A tryptophan on a β-strand, with a leucine and a glutamine in nearby loops, marks the site that an antibody Fv is designed to recognize on a lipoprotein from Gammaproteobacteria. All structures and binding outcomes described here come from computation, and none has been measured.

Target sequence: MKKLLAVCVIGLASFLSGCGDDGIYGSYVNKQYGVKLDVQKDVIKFRDSVFTVKEWDESKKPVYIARTQNKDLGSWTFKIEKVKQGVVYQGAVFEKD

Starting design: VH: QVQLVQSGAEVKKPGSSVKVSCKASGYTITNYGMSWVRQAPGQGLEWIGGILPLFGTTNYNAKFQGRVTITVDKSTTTAYMELSSLRSEDTAVYFCARNLIPDPDAPPDVWGQGTTVTVSS VL: DIQMTQSPSSLSASVGDRVTITCKASQSISDELAWYQQKPGKAPKFLIYAASNRASGVPDRFSGSGSGTDFTLTISSLQPEDFATYFCQQYYDFPLTFGQGTKLEIK

In silico complex, binder last:
Amino acid sequence: MKKLLAVCVIGLASFLSGCGDDGIYGSYVNKQYGVKLDVQKDVIKFRDSVFTVKEWDESKKPVYIARTQNKDLGSWTFKIEKVKQGVVYQGAVFEKD
Amino acid sequence: QVQLVQSGAEVKKPGSSVKVSCKASGYTITNYGMSWVRQAPGQGLEWIGGILPLFGTTNYNAKFQGRVTITVDKSTTTAYMELSSLRSEDTAVYFCARNLIPDPDAPPDVWGQGTTVTVSS
Amino acid sequence: DIQMTQSPSSLSASVGDRVTITCKASQSISDELAWYQQKPGKAPKFLIYAASNRASGVPDRFSGSGSGTDFTLTISSLQPEDFATYFCQQYYDFPLTFGQGTKLEIK
């Protein structure tokens, strides 16, 4: 699943493109709503769903693209943008936990 | 028990706007995405756009960009789709639908009953 | 935009027949494809997601297969209640797009 909406809607976060790569892996939380996003090499956990990572595409940093598989939903593509305070996903900021 | 109930049929003149409501019940609306889809008479289905109610973030089909606004009132669990500058080609049944997971591009799994909008002079 | 093309546009079949409807995407969409059933005057009913997973409550005579660009919906033993129009839908990329539909008429 491609998440082009988040890139198009969230122009404000684009100021930080080209940051050094200290990795995407980590536990993140949207503090306003308490929503968790856990990003690891082989698994992404978002809210209450678990996604097995099949492939990372890191060619478009600071955007990291993960092709994943979920037992209920099938294939799912995450587009996650690395920013200084954490990541942006679905137009929301998730801070490193 | 999951239910999406839409507002009634509307007849509109070209150039006006329509705002269709969609009342959600039987689930926590901030745990799912929502889509709006229309179907012209005798035609297929066309995705208009979607919203993530938790964050208020939207995605619109470029065909409707600039004419459509999708919103959610969390306190009343009601979504709205407003389409402006109506023309005869906008005559269709408009559906709201819950997305399978909280993502704007997840497939819709639960659909409202539809709202007929007729645009005629 | 990713174009979804269904074949055939309509078909007639008898109760008990095995029916296959195809859907072709204009580019690879992996397995990110759903199928819907729609009866006249009704909202679409969610049948299949991820190309092959049946939605809750869908009879097992409905099955889906495929990946990449070519997908099929199969009804293994057609029942009278299966008279409807069937739509495929990709959810790989925005905008979400539907096939033009296949009308299944029972002889």

Binder residues are labelled HC (heavy chain) or LC (light chain), and unlabelled residues belong to the target. Numbering runs sequentially along each chain and follows no antibody scheme. Each candidate is made from, and compared with, the best design so far, called the parent.

In the starting model, CDR-H3 lies across Arg47, Leu73, Trp76 and Gln90. CDR-H2 sets HC Phe55 among Asn30, Tyr33, Val35, Ala92 and Phe94, while CDR-H1 hydrogen-bonds to Arg47. The light chain meets the stretch from Asp72 to Trp76.

HC P104W, in CDR-H3, is predicted to bind far better than the starting design. The proline only grazes Gln90, whereas the tryptophan rests against it, and the broad indole plausibly covers more of this loop. Nearby, HC Asp103 trades a hydrogen bond to Gln90 for one to Trp76, HC Ala106 loses contact with Trp76, and LC Tyr92 gains a hydrogen bond to Arg67. This candidate becomes the parent.

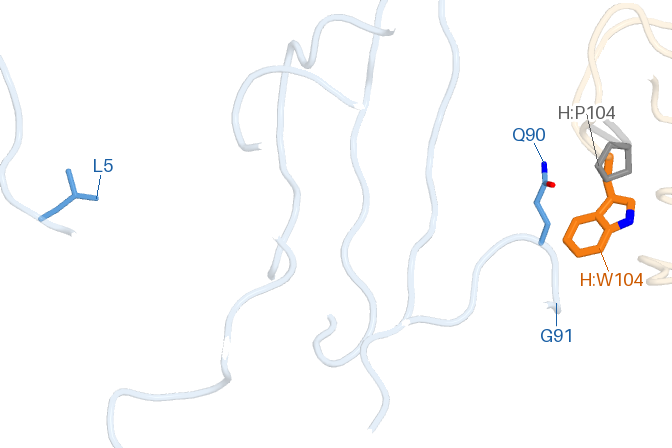
HC P104W beside Leu5, Gln90 and Gly91, with the old side chain in gray, the new one in orange and target residues in blue. Each close-up shows one of several predicted models, with close polar atoms joined by dashes; the text follows the consensus of the predictions, so the two can differ.

With HC F55L, in CDR-H2, the modelled interface deteriorates sharply. The phenylalanine contacts Asn30, Tyr33, Val35, Gln90, Ala92 and Phe94, of which leucine keeps only Tyr33 and Ala92. A regained hydrogen bond from HC Asp103 to Gln90 does not compensate. This largely nonpolar patch appears to need the size and flat face of the ring.

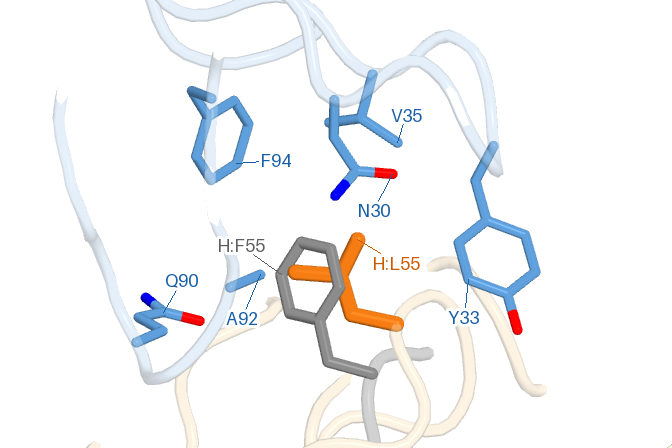
HC F55L among Asn30, Tyr33, Val35, Gln90, Ala92 and Phe94.

HC W104V ranks far lower than the parent. Valine gives up the tryptophan's packing against Gln90 and finds no lasting contact of its own. As proline also does poorly here, a small nonpolar side chain seems to lack the necessary reach.

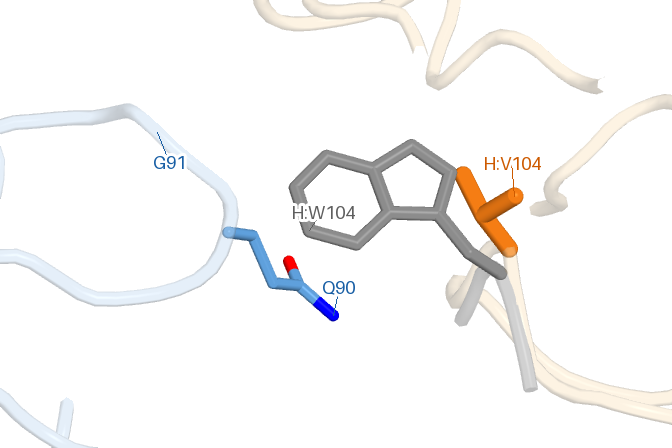
HC W104V with Gln90 and Gly91.

The pair HC L52W/LC F94P is a poorer predicted binder. In CDR-H2, the tryptophan extends the leucine's contact with Gln90 to Phe46 and Tyr89, while LC residue 94, in CDR-L3, only brushes Lys79 in either form. Contacts around Gln90 rearrange: its hydrogen bond passes from the backbone of HC Pro102 to that of HC Trp104, and HC Phe55 no longer touches it. The added contacts do not explain the decline, and either edit could be responsible.

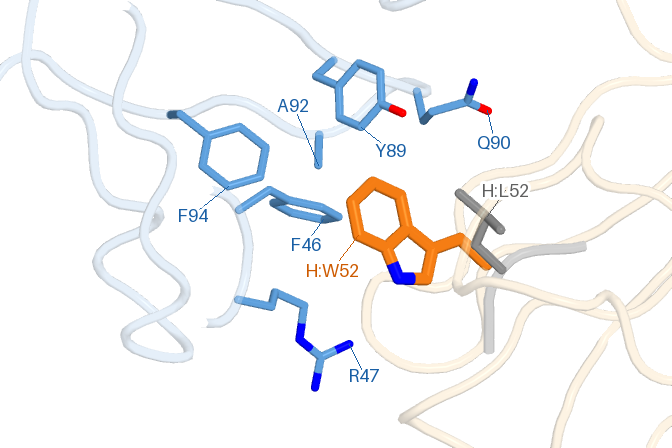
HC L52W with Phe46, Tyr89, Gln90 and neighbouring target residues.

HC T30N, in CDR-H1, is predicted to be tolerated, ranking about level with the parent. Both residues hydrogen-bond to Arg47 through the binder's backbone, which probably makes the side chain unimportant. The edit is not carried forward.

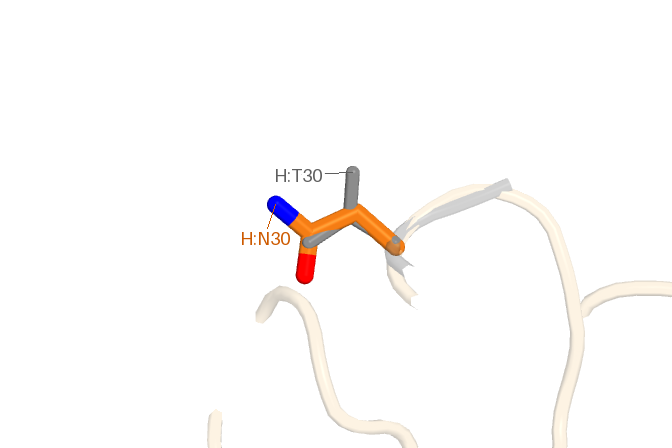
HC T30N, with no target residue near enough to be drawn.

The modelled interface improves with HC N31D/P102F. In CDR-H1, aspartate turns the asparagine's hydrogen bond with Arg47 into a salt bridge. In CDR-H3, phenylalanine keeps the proline's contact with Arg47 and its backbone hydrogen bond to Gln90, and lies against Phe46 and Gln90 in place of Trp76. HC Ala106 and LC Tyr91 now meet Trp76. A negative charge and an aromatic face both suit an arginine, although this candidate cannot separate their contributions. Both edits enter the parent.

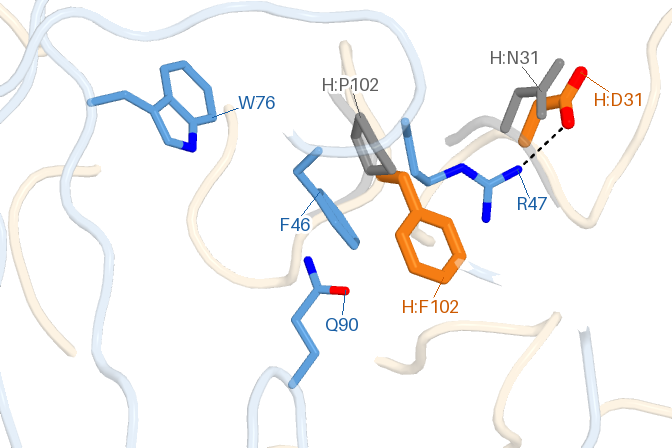
HC N31D/P102F with Phe46, Arg47, Trp76 and Gln90.

HC W104Q/LC E32N is predicted to bind worse. Glutamine still lies against Gln90 and adds a backbone hydrogen bond to it, but HC Phe55 and HC Phe102 lose their contacts with that residue. In CDR-L1, the glutamate touches Ser75 and hydrogen-bonds to Thr77, whereas the shorter asparagine bonds only to the backbone of Ser75. The cost may come from losing the indole, the link to Thr77, or both.

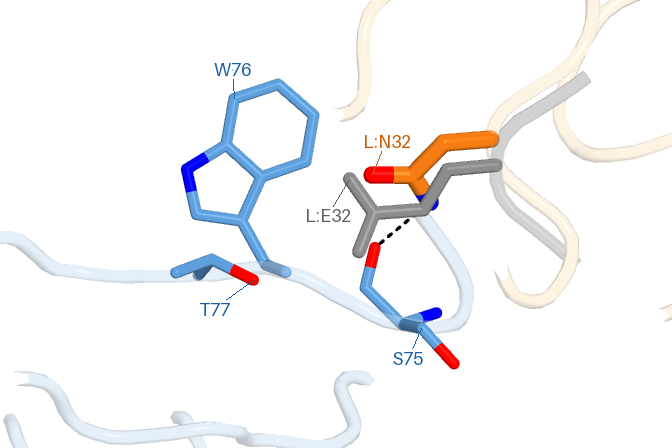
LC E32N with Ser75, Trp76 and Thr77.

HC D103A/LC D31S is predicted to be advantageous and becomes the parent. Alanine replaces a hydrogen bond to Trp76 with nonpolar contact, while the CDR-L1 serine gives up the aspartate's hydrogen bonds to Ser75 and hardly reaches it. HC Leu100 gains contact with Leu73, and HC Trp104 meets Gly91 and takes over the backbone hydrogen bond to Gln90 from HC Phe102. One possible reason for the gain is that a methyl group avoids the cost of burying a carboxylate beside Trp76, but neither edit is tested alone.

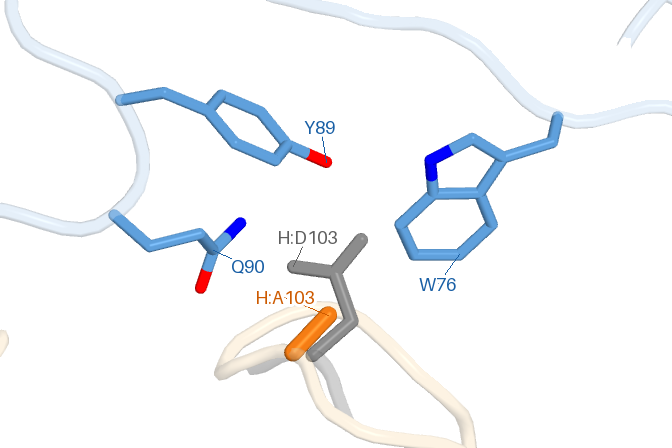
HC D103A with Trp76, Tyr89 and Gln90.

The candidate carrying HC A103S/LC E32A ranks far lower. Serine preserves the contact with Trp76 and adds a hydrogen bond to Gln90. LC Ala32, however, makes no stable contact, where the parent's glutamate lies along Ser75, Trp76 and Thr77 and hydrogen-bonds to both the backbone and side chain of Thr77. HC Asp105 also loses its hold on Trp76, Lys79 and Gln90, and new light-chain bonds to Arg67, Ser75 and Lys79 do not make up the difference. Removing the glutamate is a plausible cause, though the serine may contribute by displacing HC Asp105 from Gln90.

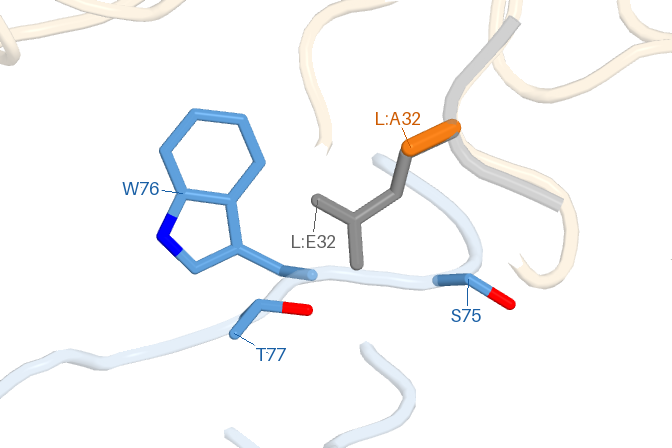
LC E32A beside Ser75, Trp76 and Thr77.

HC D105L, in CDR-H3, is predicted to be strongly damaging. The aspartate sits against Trp76, forms a salt bridge with Lys79 and hydrogen-bonds to Gln90, while leucine merely leans on Lys79. Because the two side chains are similar in shape, the loss points to the charge and hydrogen bonding of the carboxylate.

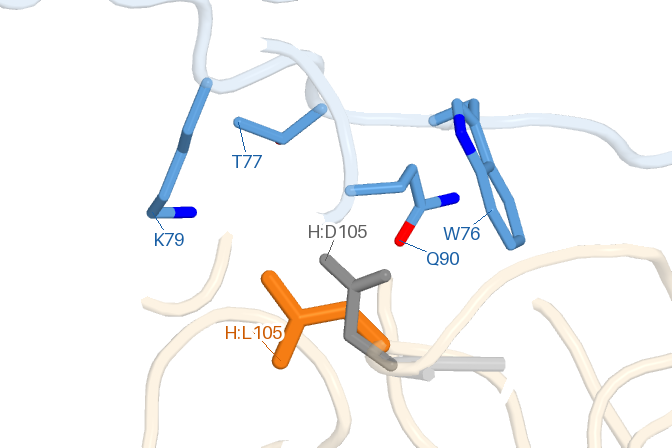
HC D105L with Trp76, Thr77, Lys79 and Gln90.

HC A103Y/LC Y92Q gives a poorer predicted binder. The new tyrosine reaches beyond Trp76 to Phe46, Tyr89 and Gln90. In CDR-L3, glutamine keeps the backbone hydrogen bond to Lys79 but loses the contact with Thr77. HC Leu100 and LC Tyr49 both come away from Leu73, which suggests that a bulky residue at HC position 103 may shift the surrounding interface, although the light-chain edit cannot be ruled out.

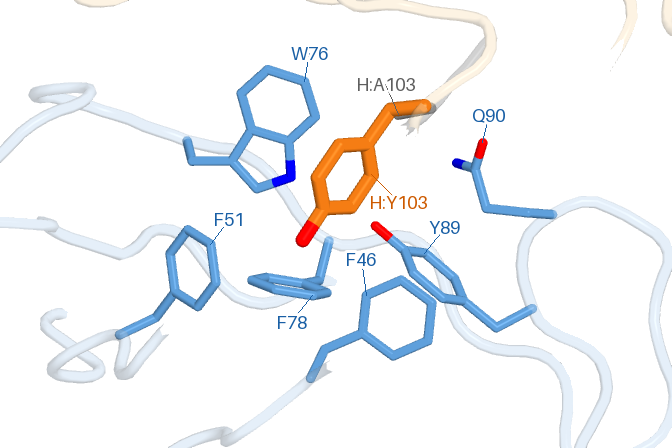
HC A103Y among Phe46, Phe51, Trp76, Phe78, Tyr89 and Gln90.

With LC S30D/S31F, predicted binding is essentially unchanged. Both CDR-L1 serines have only glancing contact with the target. The aspartate forms salt bridges with Lys54 and Arg67 and a hydrogen bond to Ser75, and the phenylalanine settles against Ser75. These additions bring no clear benefit, perhaps because water competes for polar groups at the rim of the site. The parent is retained.

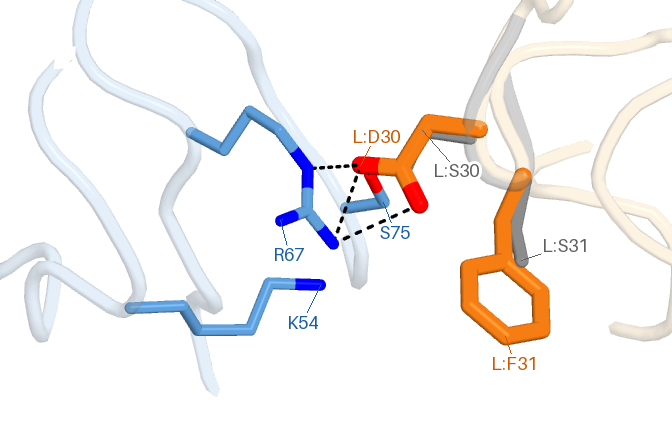
LC S30D/S31F with Lys54, Arg67 and Ser75.

The modelled interface deteriorates with HC L54D, in CDR-H2. The backbone hydrogen bond to Tyr33 survives, but the leucine's packing against that residue is lost, and a new bond from LC Glu32 to the backbone of Trp76 does not offset it. A nonpolar side chain is probably a better neighbour for the aromatic ring than a carboxylate.

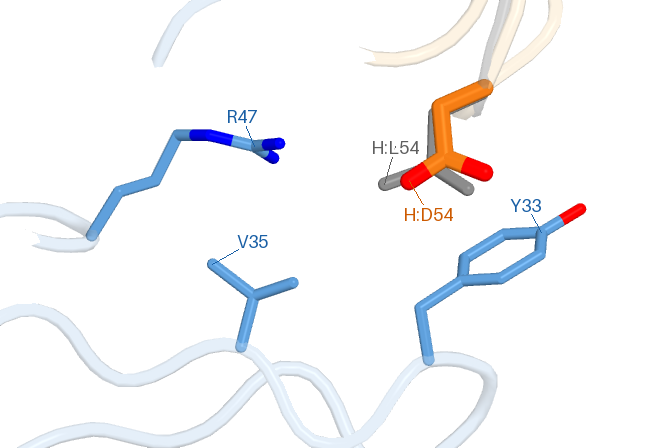
HC L54D with Tyr33, Val35 and Arg47.

LC Y92N is predicted to be tolerated, with no clear gain, and is not adopted. Asparagine keeps the backbone hydrogen bond to Lys79 and replaces the tyrosine's packing against Thr77 with a hydrogen bond, while HC Leu100 loses contact with Leu73. An aromatic ring therefore seems dispensable at this position.

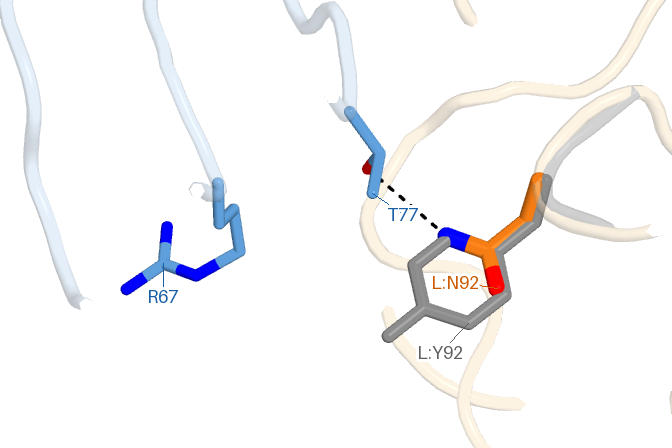
LC Y92N with Arg67 and Thr77.

HC F102P, which restores the starting residue, is predicted to bind far worse. The phenylalanine lies against Phe46 and Arg47, whereas proline only skims these residues and Gln90. HC Leu54 also loses its packing against Tyr33. This single edit shows that the phenylalanine matters in the current parent and suggests that it contributes to the earlier gain from HC N31D/P102F.

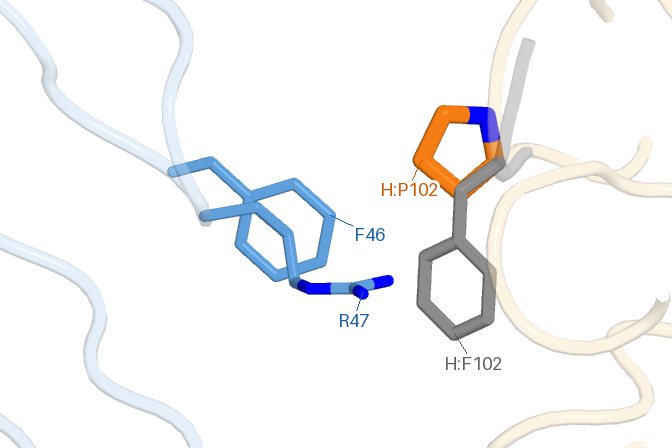
HC F102P with Phe46 and Arg47.

The best design overall carries HC N31D/P102F/D103A/P104W and LC D31S. It ranks far higher than the starting design, and its interface is predicted with confidence.

Final design: VH: QVQLVQSGAEVKKPGSSVKVSCKASGYTITDYGMSWVRQAPGQGLEWIGGILPLFGTTNYNAKFQGRVTITVDKSTTTAYMELSSLRSEDTAVYFCARNLIFAWDAPPDVWGQGTTVTVSS VL: DIQMTQSPSSLSASVGDRVTITCKASQSISSELAWYQQKPGKAPKFLIYAASNRASGVPDRFSGSGSGTDFTLTISSLQPEDFATYFCQQYYDFPLTFGQGTKLEIK

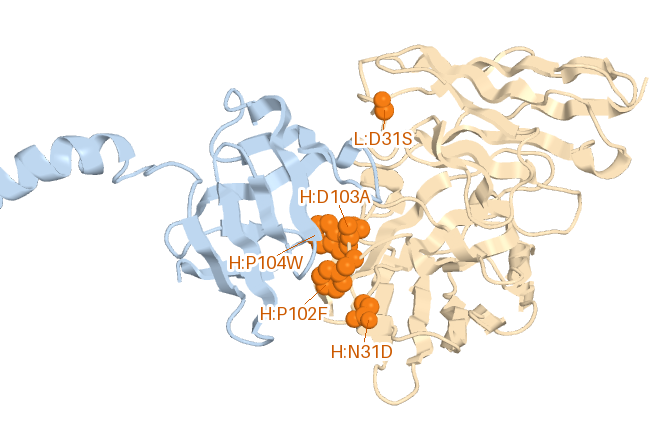
The whole final complex, with the target in pale blue, the binder in pale orange and side chains that differ from the start as orange spheres.

For this target, the predictions favor large aromatic side chains at three positions: HC Phe55 in the patch formed by Tyr33, Val35, Ala92 and Phe94, HC Phe102 against Phe46 and Arg47, and HC Trp104 over Gln90 and Gly91. They also favor a carboxylate at HC position 105, between Lys79 and Gln90, and a nonpolar residue at HC position 54, against Tyr33. Paired edits give less certain support to a small alanine at HC position 103 beside Trp76, an aspartate at HC position 31 facing Arg47, and a glutamate at LC position 32 that reaches Thr77. HC position 30 and LC positions 30, 31 and 92 appear more permissive.

The changes to avoid, on these predictions, are shrinking the three aromatic residues, removing the acids that engage Lys79 and Thr77, and placing a negative charge against Tyr33. Extra contacts alone are a poor guide, since the candidates with more bulk at HC position 52 or 103 rank lower, and the one with added salt bridges from CDR-L1 ranks about the same.